User: The target is an XRE family transcriptional regulator from Nevskiaceae: MPRSRKSRYADEYRVLLELLADARIASGITQVELSKKTGTSQGMLSKIERGVVRIDMADLLDYIDGIGADPIAFMTSYLKAIGWKPSGKKRKS
The starting nanobody, numbered sequentially, is: QVQLQESGGGLVQAGGSLRLSCAASGSISSSDPMGWYRQAPGKQREFVAISALTGNGVAGSVKGRFTISRDNAKNTVYLQMNSLEPEDTAVYYCNVFHDSERYWGQGTQVTVSA

Folding the sequences together gives this model.
Amino acid sequence: MPRSRKSRYADEYRVLLELLADARIASGITQVELSKKTGTSQGMLSKIERGVVRIDMADLLDYIDGIGADPIAFMTSYLKAIGWKPSGKKRKS
Amino acid sequence: QVQLQESGGGLVQAGGSLRLSCAASGSISSSDPMGWYRQAPGKQREFVAISALTGNGVAGSVKGRFTISRDNAKNTVYLQMNSLEPEDTAVYYCNVFHDSERYWGQGTQVTVSA
Repeated sequence: MPRSRKSRYADEYRVLLELLADARIASGITQVELSKKTGTSQGMLSKIERGVVRIDMADLLDYIDGIGADPIAFMTSYLKAIGWKPSGKKRKS
Repeated sequence: QVQLQESGGGLVQAGGSLRLSCAASGSISSSDPMGWYRQAPGKQREFVAISALTGNGVAGSVKGRFTISRDNAKNTVYLQMNSLEPEDTAVYYCNVFHDSERYWGQGTQVTVSA
């Protein structure tokens, strides 16, 4: 059964995983090496990168730290990649 | 619309060098992650390089031989490929993350002869 052709939230999450995997590979850190640094098993890291298991914020920060990247820079890059904007807040209408 | 224009591919002998370029148009900014993937015949598309706010990096298989750089004024990324080997033969695809999508160029063929 095909999924919806496009879902904004599914696309945003897929972008997160793709950026994470790209960043890990670019850093030269294997899933096995990252598992030793984070305590998350290699099998779990594989499932996370493939989208089988969702990553929570704590595991995300551990992942980014484990590959030697700056979490602030990574999150900024991600927010730009998804075109994130704060909700429109009107001070007056 | 995002448009990606690759150039610089071609035929080169082993040990040679090539420089790929990819210019992004539309609303791409310097903070949108850009990079390169490649796909050899019969294989899945694989990561080669990324330029993002987290920094520049390349896949381990090309580390020391390939370098990615970015000219933010032109919204252009470059892939400098040195010490090319026949195993580097592939279609090289530029890509950018923008607006919750990963956009791909049409690809440029790199062929490395023995």
Where does it sit?

Model: On a mostly helical face, spanning roughly target residues R8 to A26 and A73 to I82. All structures and binding verdicts here come from computation, without measurement. Edited residues are the binder's, and the partners they contact are the target's.

User: In CDR3, S100 hydrogen-bonds to the backbones of target A81 and I82. What does S100A do?

Model: It gives a poorer predicted binder, with no reliable pose. Alanine lacks the hydroxyl, so losing the I82 bond may matter in this setting.

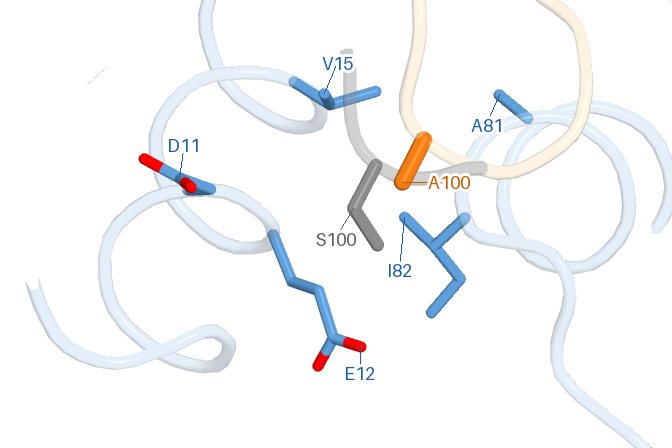
S100A near target D11, A81 and I82, with the old side chain gray, the new one orange and target residues blue. In every panel, a dashed line is a polar contact in that particular model; the text counts only contacts that most of the models share.

User: What about D99M with R102Y, both in CDR3? D99 pairs backbones with A81, and R102 forms salt bridges with E18 and D22.

Model: Predicted affinity decreases, and the binder's placement is uncertain. Tyrosine cannot replace those salt bridges, though either edit could be responsible.

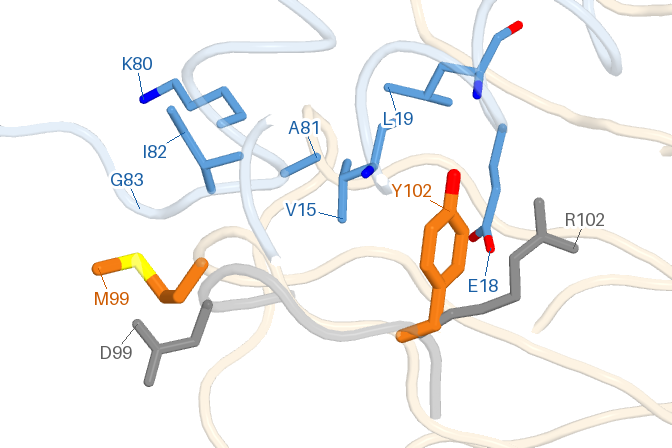
D99M and R102Y overlaid on the earlier pose, near target E18, K80 and A81.

User: F97 in CDR3 rests against V15, E18, L19 and A81. How does F97E fare?

Model: It is predicted to destabilize the complex, and no convincing pose emerges. A carboxylate probably suits neither this largely nonpolar patch nor the nearby E18.

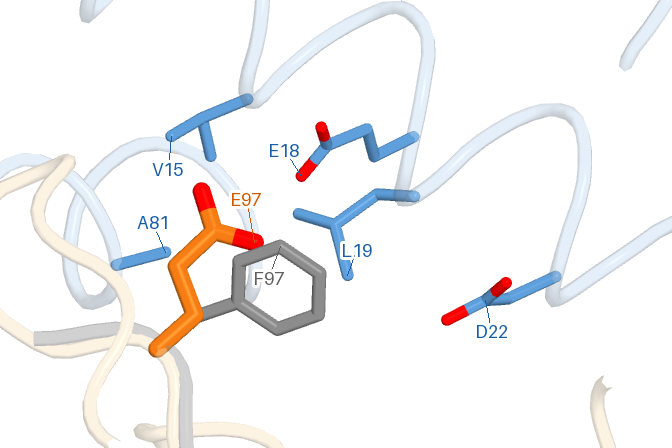
F97E overlaid on the earlier pose, near target V15, E18, L19 and A81.

User: And S31A with V58L? S31 in CDR1 lies against K80, while V58 in CDR2 grazes I25 and A26.

Model: The pair makes a poorer predicted binder. Without a dependable pose, the cause is unclear.

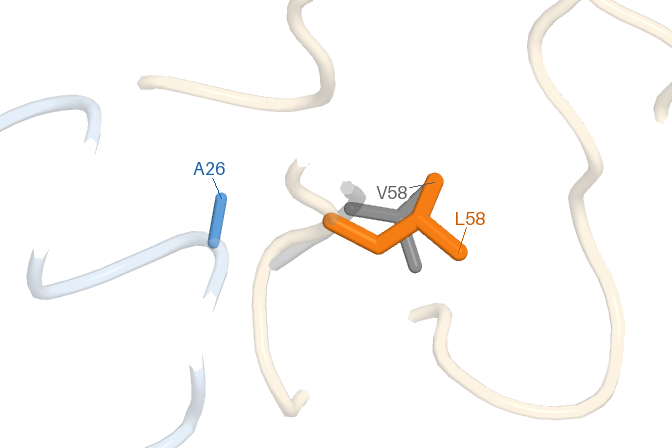
V58L overlaid on the earlier pose, near target A26.

User: P33 in CDR1 touches L19, and S100 bonds to A81 and I82. What happens with P33A and S100D?

Model: Predicted affinity falls, leaving no trustworthy pose. Aspartate may be repelled by target D11 and E12, and alanine may loosen CDR1.

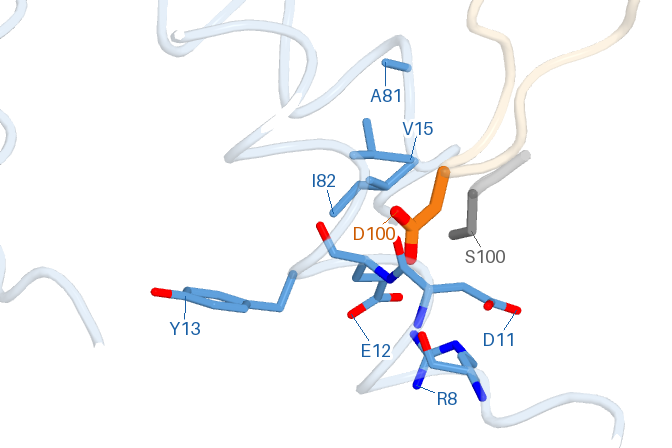
S100D overlaid on the earlier pose, near target D11, E12 and I82.

User: How about T54V with R102T? T54 in CDR2 contacts A73 and F74, and R102 pairs with E18 and D22.

Model: These edits are predicted to destabilize the complex, and the pose is unresolved. Removing arginine's charge is a plausible cause, but T54V may contribute.

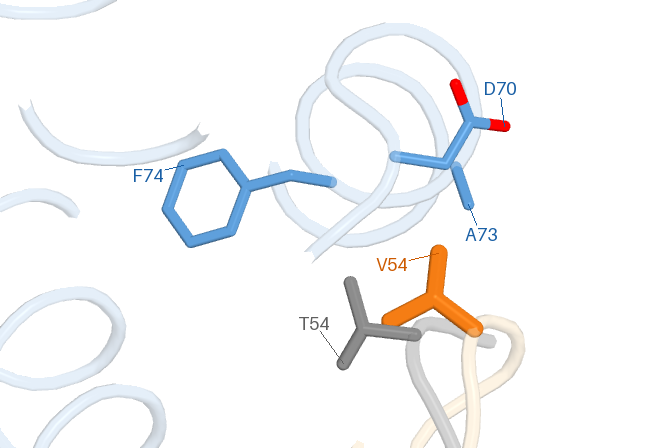
T54V overlaid on the earlier pose, near target A73 and F74.

User: Does S100F change things, at the serine that bonds to A81 and I82?

Model: It is a poorer predicted binder than the start, still the best design so far. No pose is reliable; the ring may be too bulky, and it lacks the hydroxyl.

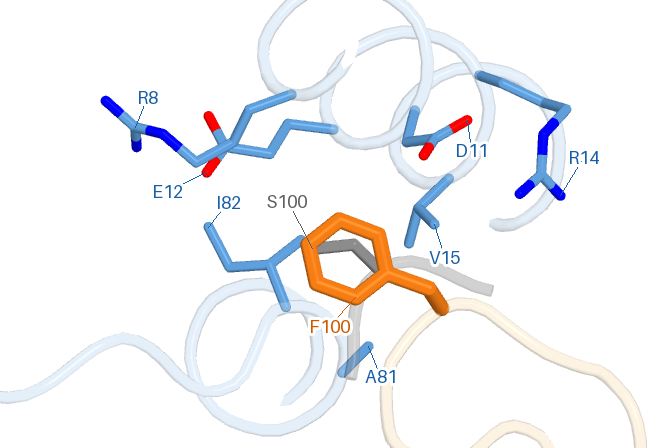
S100F near target D11, E12, V15 and I82.

User: G55 in CDR2 has no consistent contact. What does G55L do?

Model: Predicted affinity increases, making this the best design so far. Leucine reaches F74, which binder T54 stops touching. The added nonpolar surface probably helps cover the target's helix.

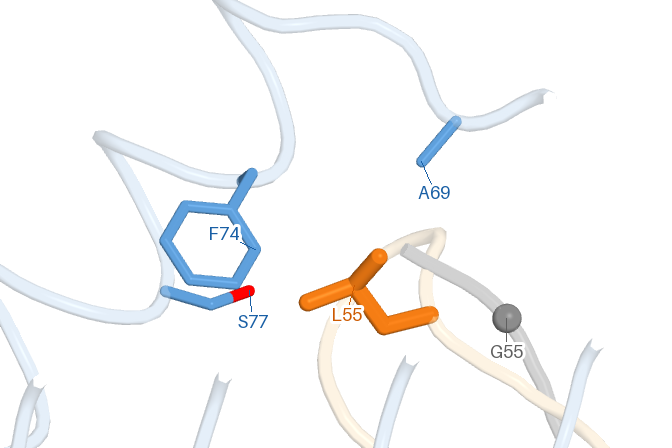
G55L near target A69, F74 and S77.

User: With L55 kept, what about T54M and S100A? Here T54 touches A73, while S100 touches D11 and hydrogen-bonds through its backbone to R14 and A81.

Model: This is a far better predicted binder and becomes the best design so far. M54 nestles among L19, A23, A73, F74 and S77, and both its backbone and that of binder L53 bond to S77. A100 contacts D11, E12 and I82 and keeps the A81 bond, while binder D99 gains a salt bridge with R8. Methionine's reach across both helices is an attractive explanation, given that S100A alone fared worse earlier, but T54M is not tested separately.

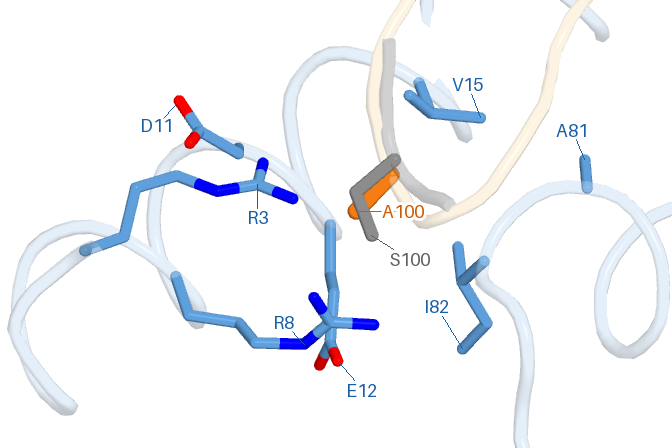
S100A near target D11, E12, A81 and I82.

User: In that design, P33 contacts L19 and A81, and L55 now touches A23. What do P33G and L55I do?

Model: Predicted affinity decreases. G33 has no lasting contact, while I55 touches A23, A26 and S27. Binder S31 gains a hydrogen bond to K80, but the L53 bond to S77, the M54 contact with A73 and the D99 bridge to R8 disappear. Losing proline's packing and rigidity may outweigh the gains, though I55 could share the blame.

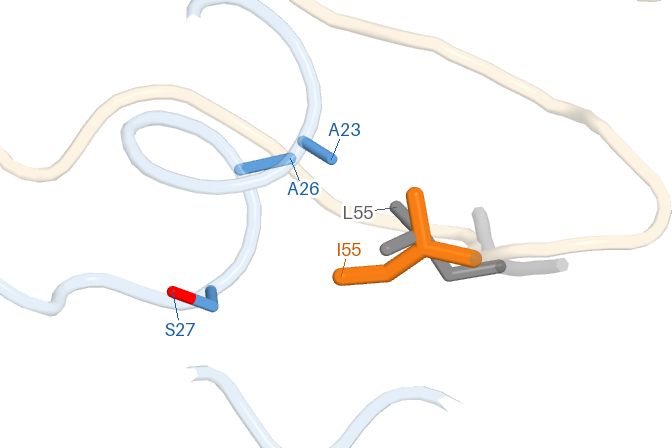
L55I near target A23, A26 and S27.

User: What about M54G with V58Y? M54 lies among L19, A23, A73, F74 and S77, and V58 brushes I25 and A26.

Model: They are predicted to destabilize the complex greatly. Neither new residue holds a contact, the binder shifts, and its framework Y37 loses a hydrogen bond to D22. Emptying methionine's niche looks costly, but tyrosine could also be responsible.

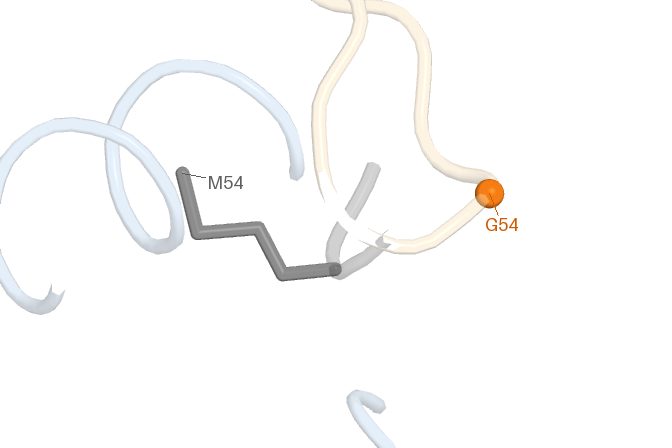
M54G with the old binder overlaid on the new pose, and no target residue near enough to draw.

User: E101 in CDR3 forms a salt bridge with R3 but sits near the like-charged D11. And E101Q?

Model: Predicted affinity is essentially unchanged, so the edit is not kept. Glutamine lies against R3 and hydrogen-bonds to D11. Relief from repulsion may offset the lost bridge.

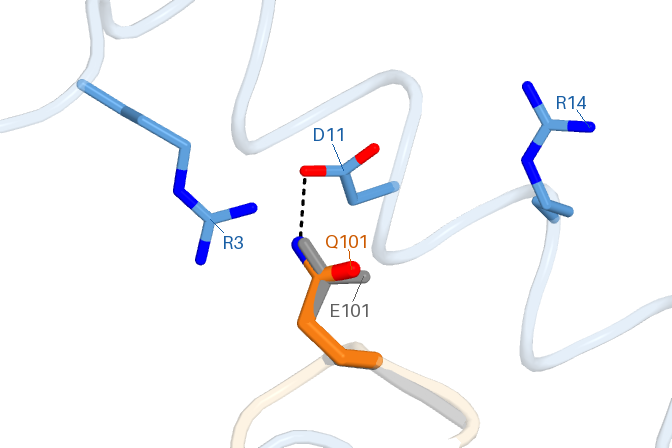
E101Q near target R3, D11 and R14.

User: What does R102W do in place of the salt bridges to E18 and D22?

Model: The result is a far poorer predicted binder with no credible pose. This lone edit suggests that the acidic pair needs a positive partner, consistent with the tyrosine and threonine designs.

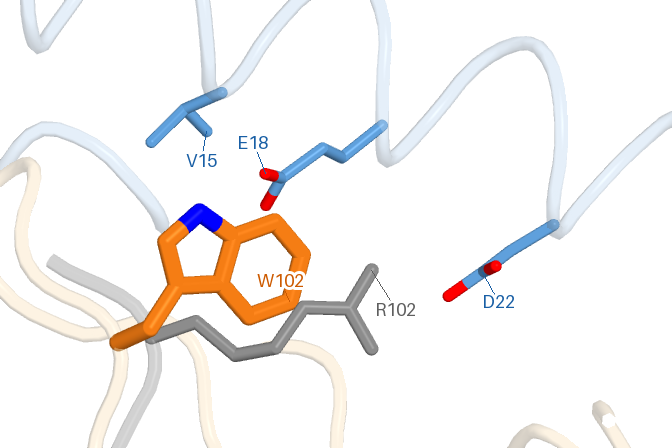
R102W overlaid on the earlier pose, near target V15, E18 and D22.

User: And V58Y alone, where valine only skims I25 and A26?

Model: Predicted affinity drops sharply. Tyrosine skims the same residues, but binder M54 loses A23, F74 and its bond to S77. The larger ring may unsettle CDR2 indirectly. The earlier paired loss therefore cannot be pinned on M54G.

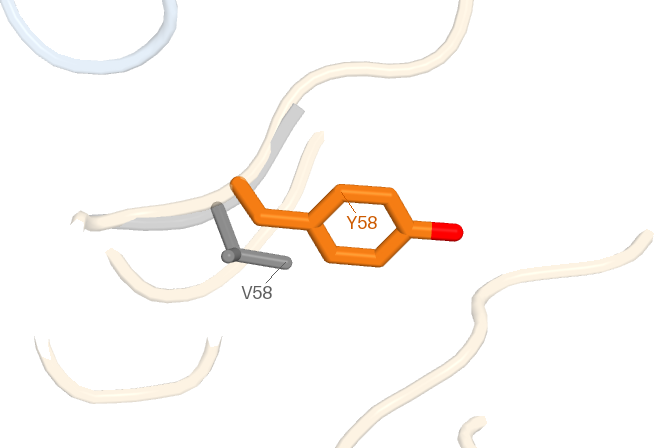
V58Y, with no target residue near enough to draw.

User: How does E101R fare, replacing the glutamate that bridges to R3 and sits near D11?

Model: It is predicted to stabilize the complex and is carried forward in the best design so far. R101 lies against R3 despite their like charges, so the contacts do not readily explain the gain. A positive charge may suit nearby D11, but removing the negative one with glutamine is not enough.

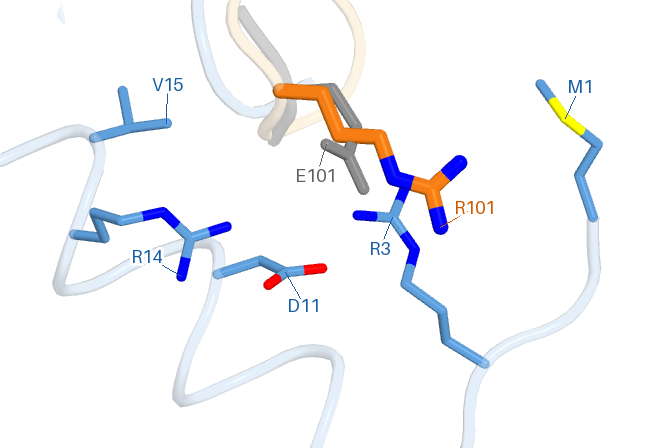
E101R near target R3, D11 and R14.

User: From there, what about P33V, where proline touches L19 and A81?

Model: Predicted affinity holds about level, and proline stays. Valine contacts L19 and S77, and binder D32 gains a salt bridge with K80, while M54 loses its S77 bond and F97 loses L19. Another compact nonpolar residue seems acceptable.

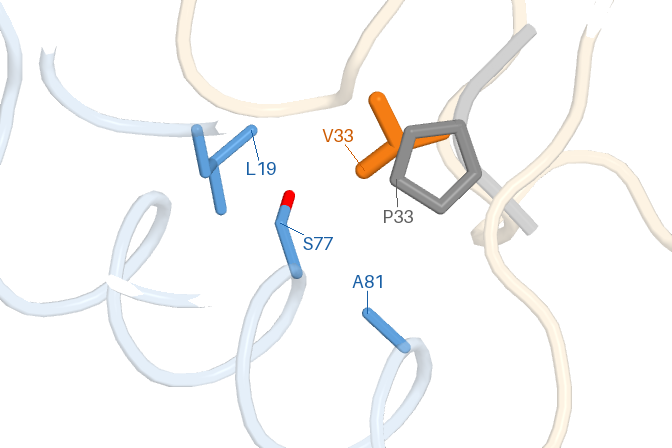
P33V near target L19, S77 and A81.

User: What of F97Y with A100S? F97 covers V15, E18, L19 and A81, while A100 touches D11, E12 and I82 and bonds to A81.

Model: Together they make a much poorer predicted binder. Y97 keeps the ring's contacts and adds a hydrogen bond to D22; S100 bonds to the I82 backbone but leaves E12. Binder M54 loses L19, F74 and its S77 bond. The new hydroxyls may pull the binder away from its CDR2 packing, though their effects cannot be separated.

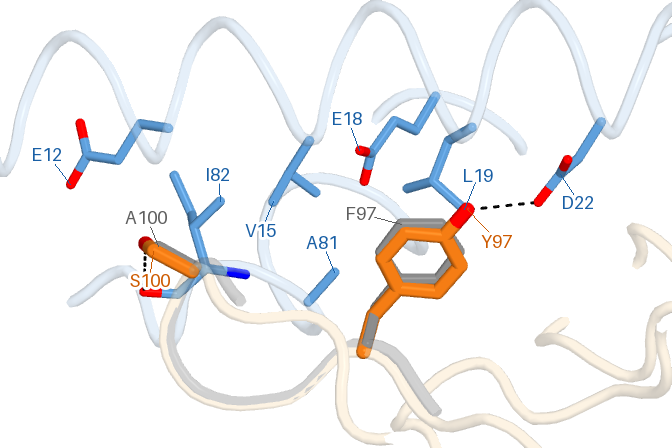
F97Y and A100S near target L19, D22, A81 and I82.

User: And P33Q, at the proline against L19 and A81?

Model: It is predicted to destabilize the complex severely. Glutamine keeps L19 and bonds to D22, and binder S29 and D32 gain polar contacts with K80. However, binder Y37 loses its packing on D22, L53 its bond to S77 and M54 its contact with L19. Unlike valine, this longer polar side chain probably crowds its neighbours.

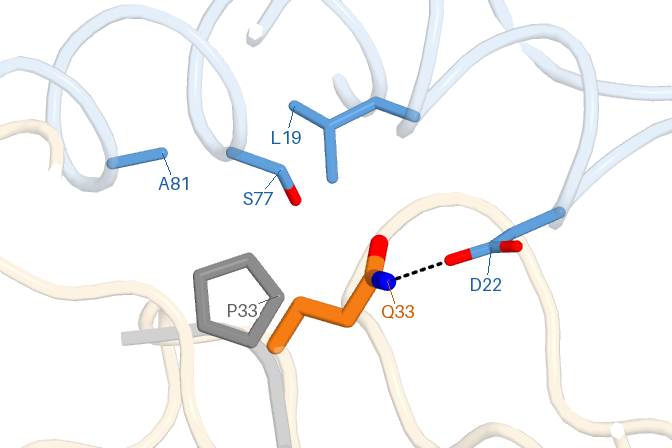
P33Q near target L19, D22, S77 and A81.

User: Which design is best overall?

Model: The one with T54M, G55L, S100A and E101R, a far better predicted binder than the start, with a confidently modelled interface: QVQLQESGGGLVQAGGSLRLSCAASGSISSSDPMGWYRQAPGKQREFVAISALMLNGVAGSVKGRFTISRDNAKNTVYLQMNSLEPEDTAVYYCNVFHDARRYWGQGTQVTVSA

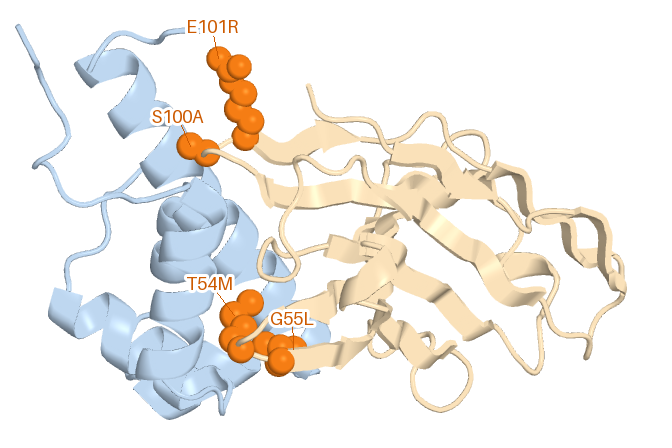
The final complex, with the target pale blue, the binder pale orange and the changed side chains as orange spheres.

User: What does this target want from a binder?

Model: The predictions favor nonpolar packing across its helices, with charged partners alongside. In CDR2, binder M54 spans target L19, A23, A73, F74 and S77, supported by leucine at 55 and backbone bonds to S77. Position 33 suits a compact nonpolar residue, proline or valine, against L19. Framework Y37 and F47 cover target D22, I25 and A26.

In CDR3, they favor phenylalanine at 97 over target V15, L19 and A81, and arginine at 102 facing E18 and D22. Binder D99 bridges to R3 and R8, and arginine is preferred at 101. Position 100 appears to need a small residue: serine at first, and alanine alongside M54 and L55.

They disfavor glutamate at 97, glutamine at 33, tyrosine at 58 and giving up the charge at 102. Extra hydrogen bonds to D22 do not compensate in designs where M54 loses its packing.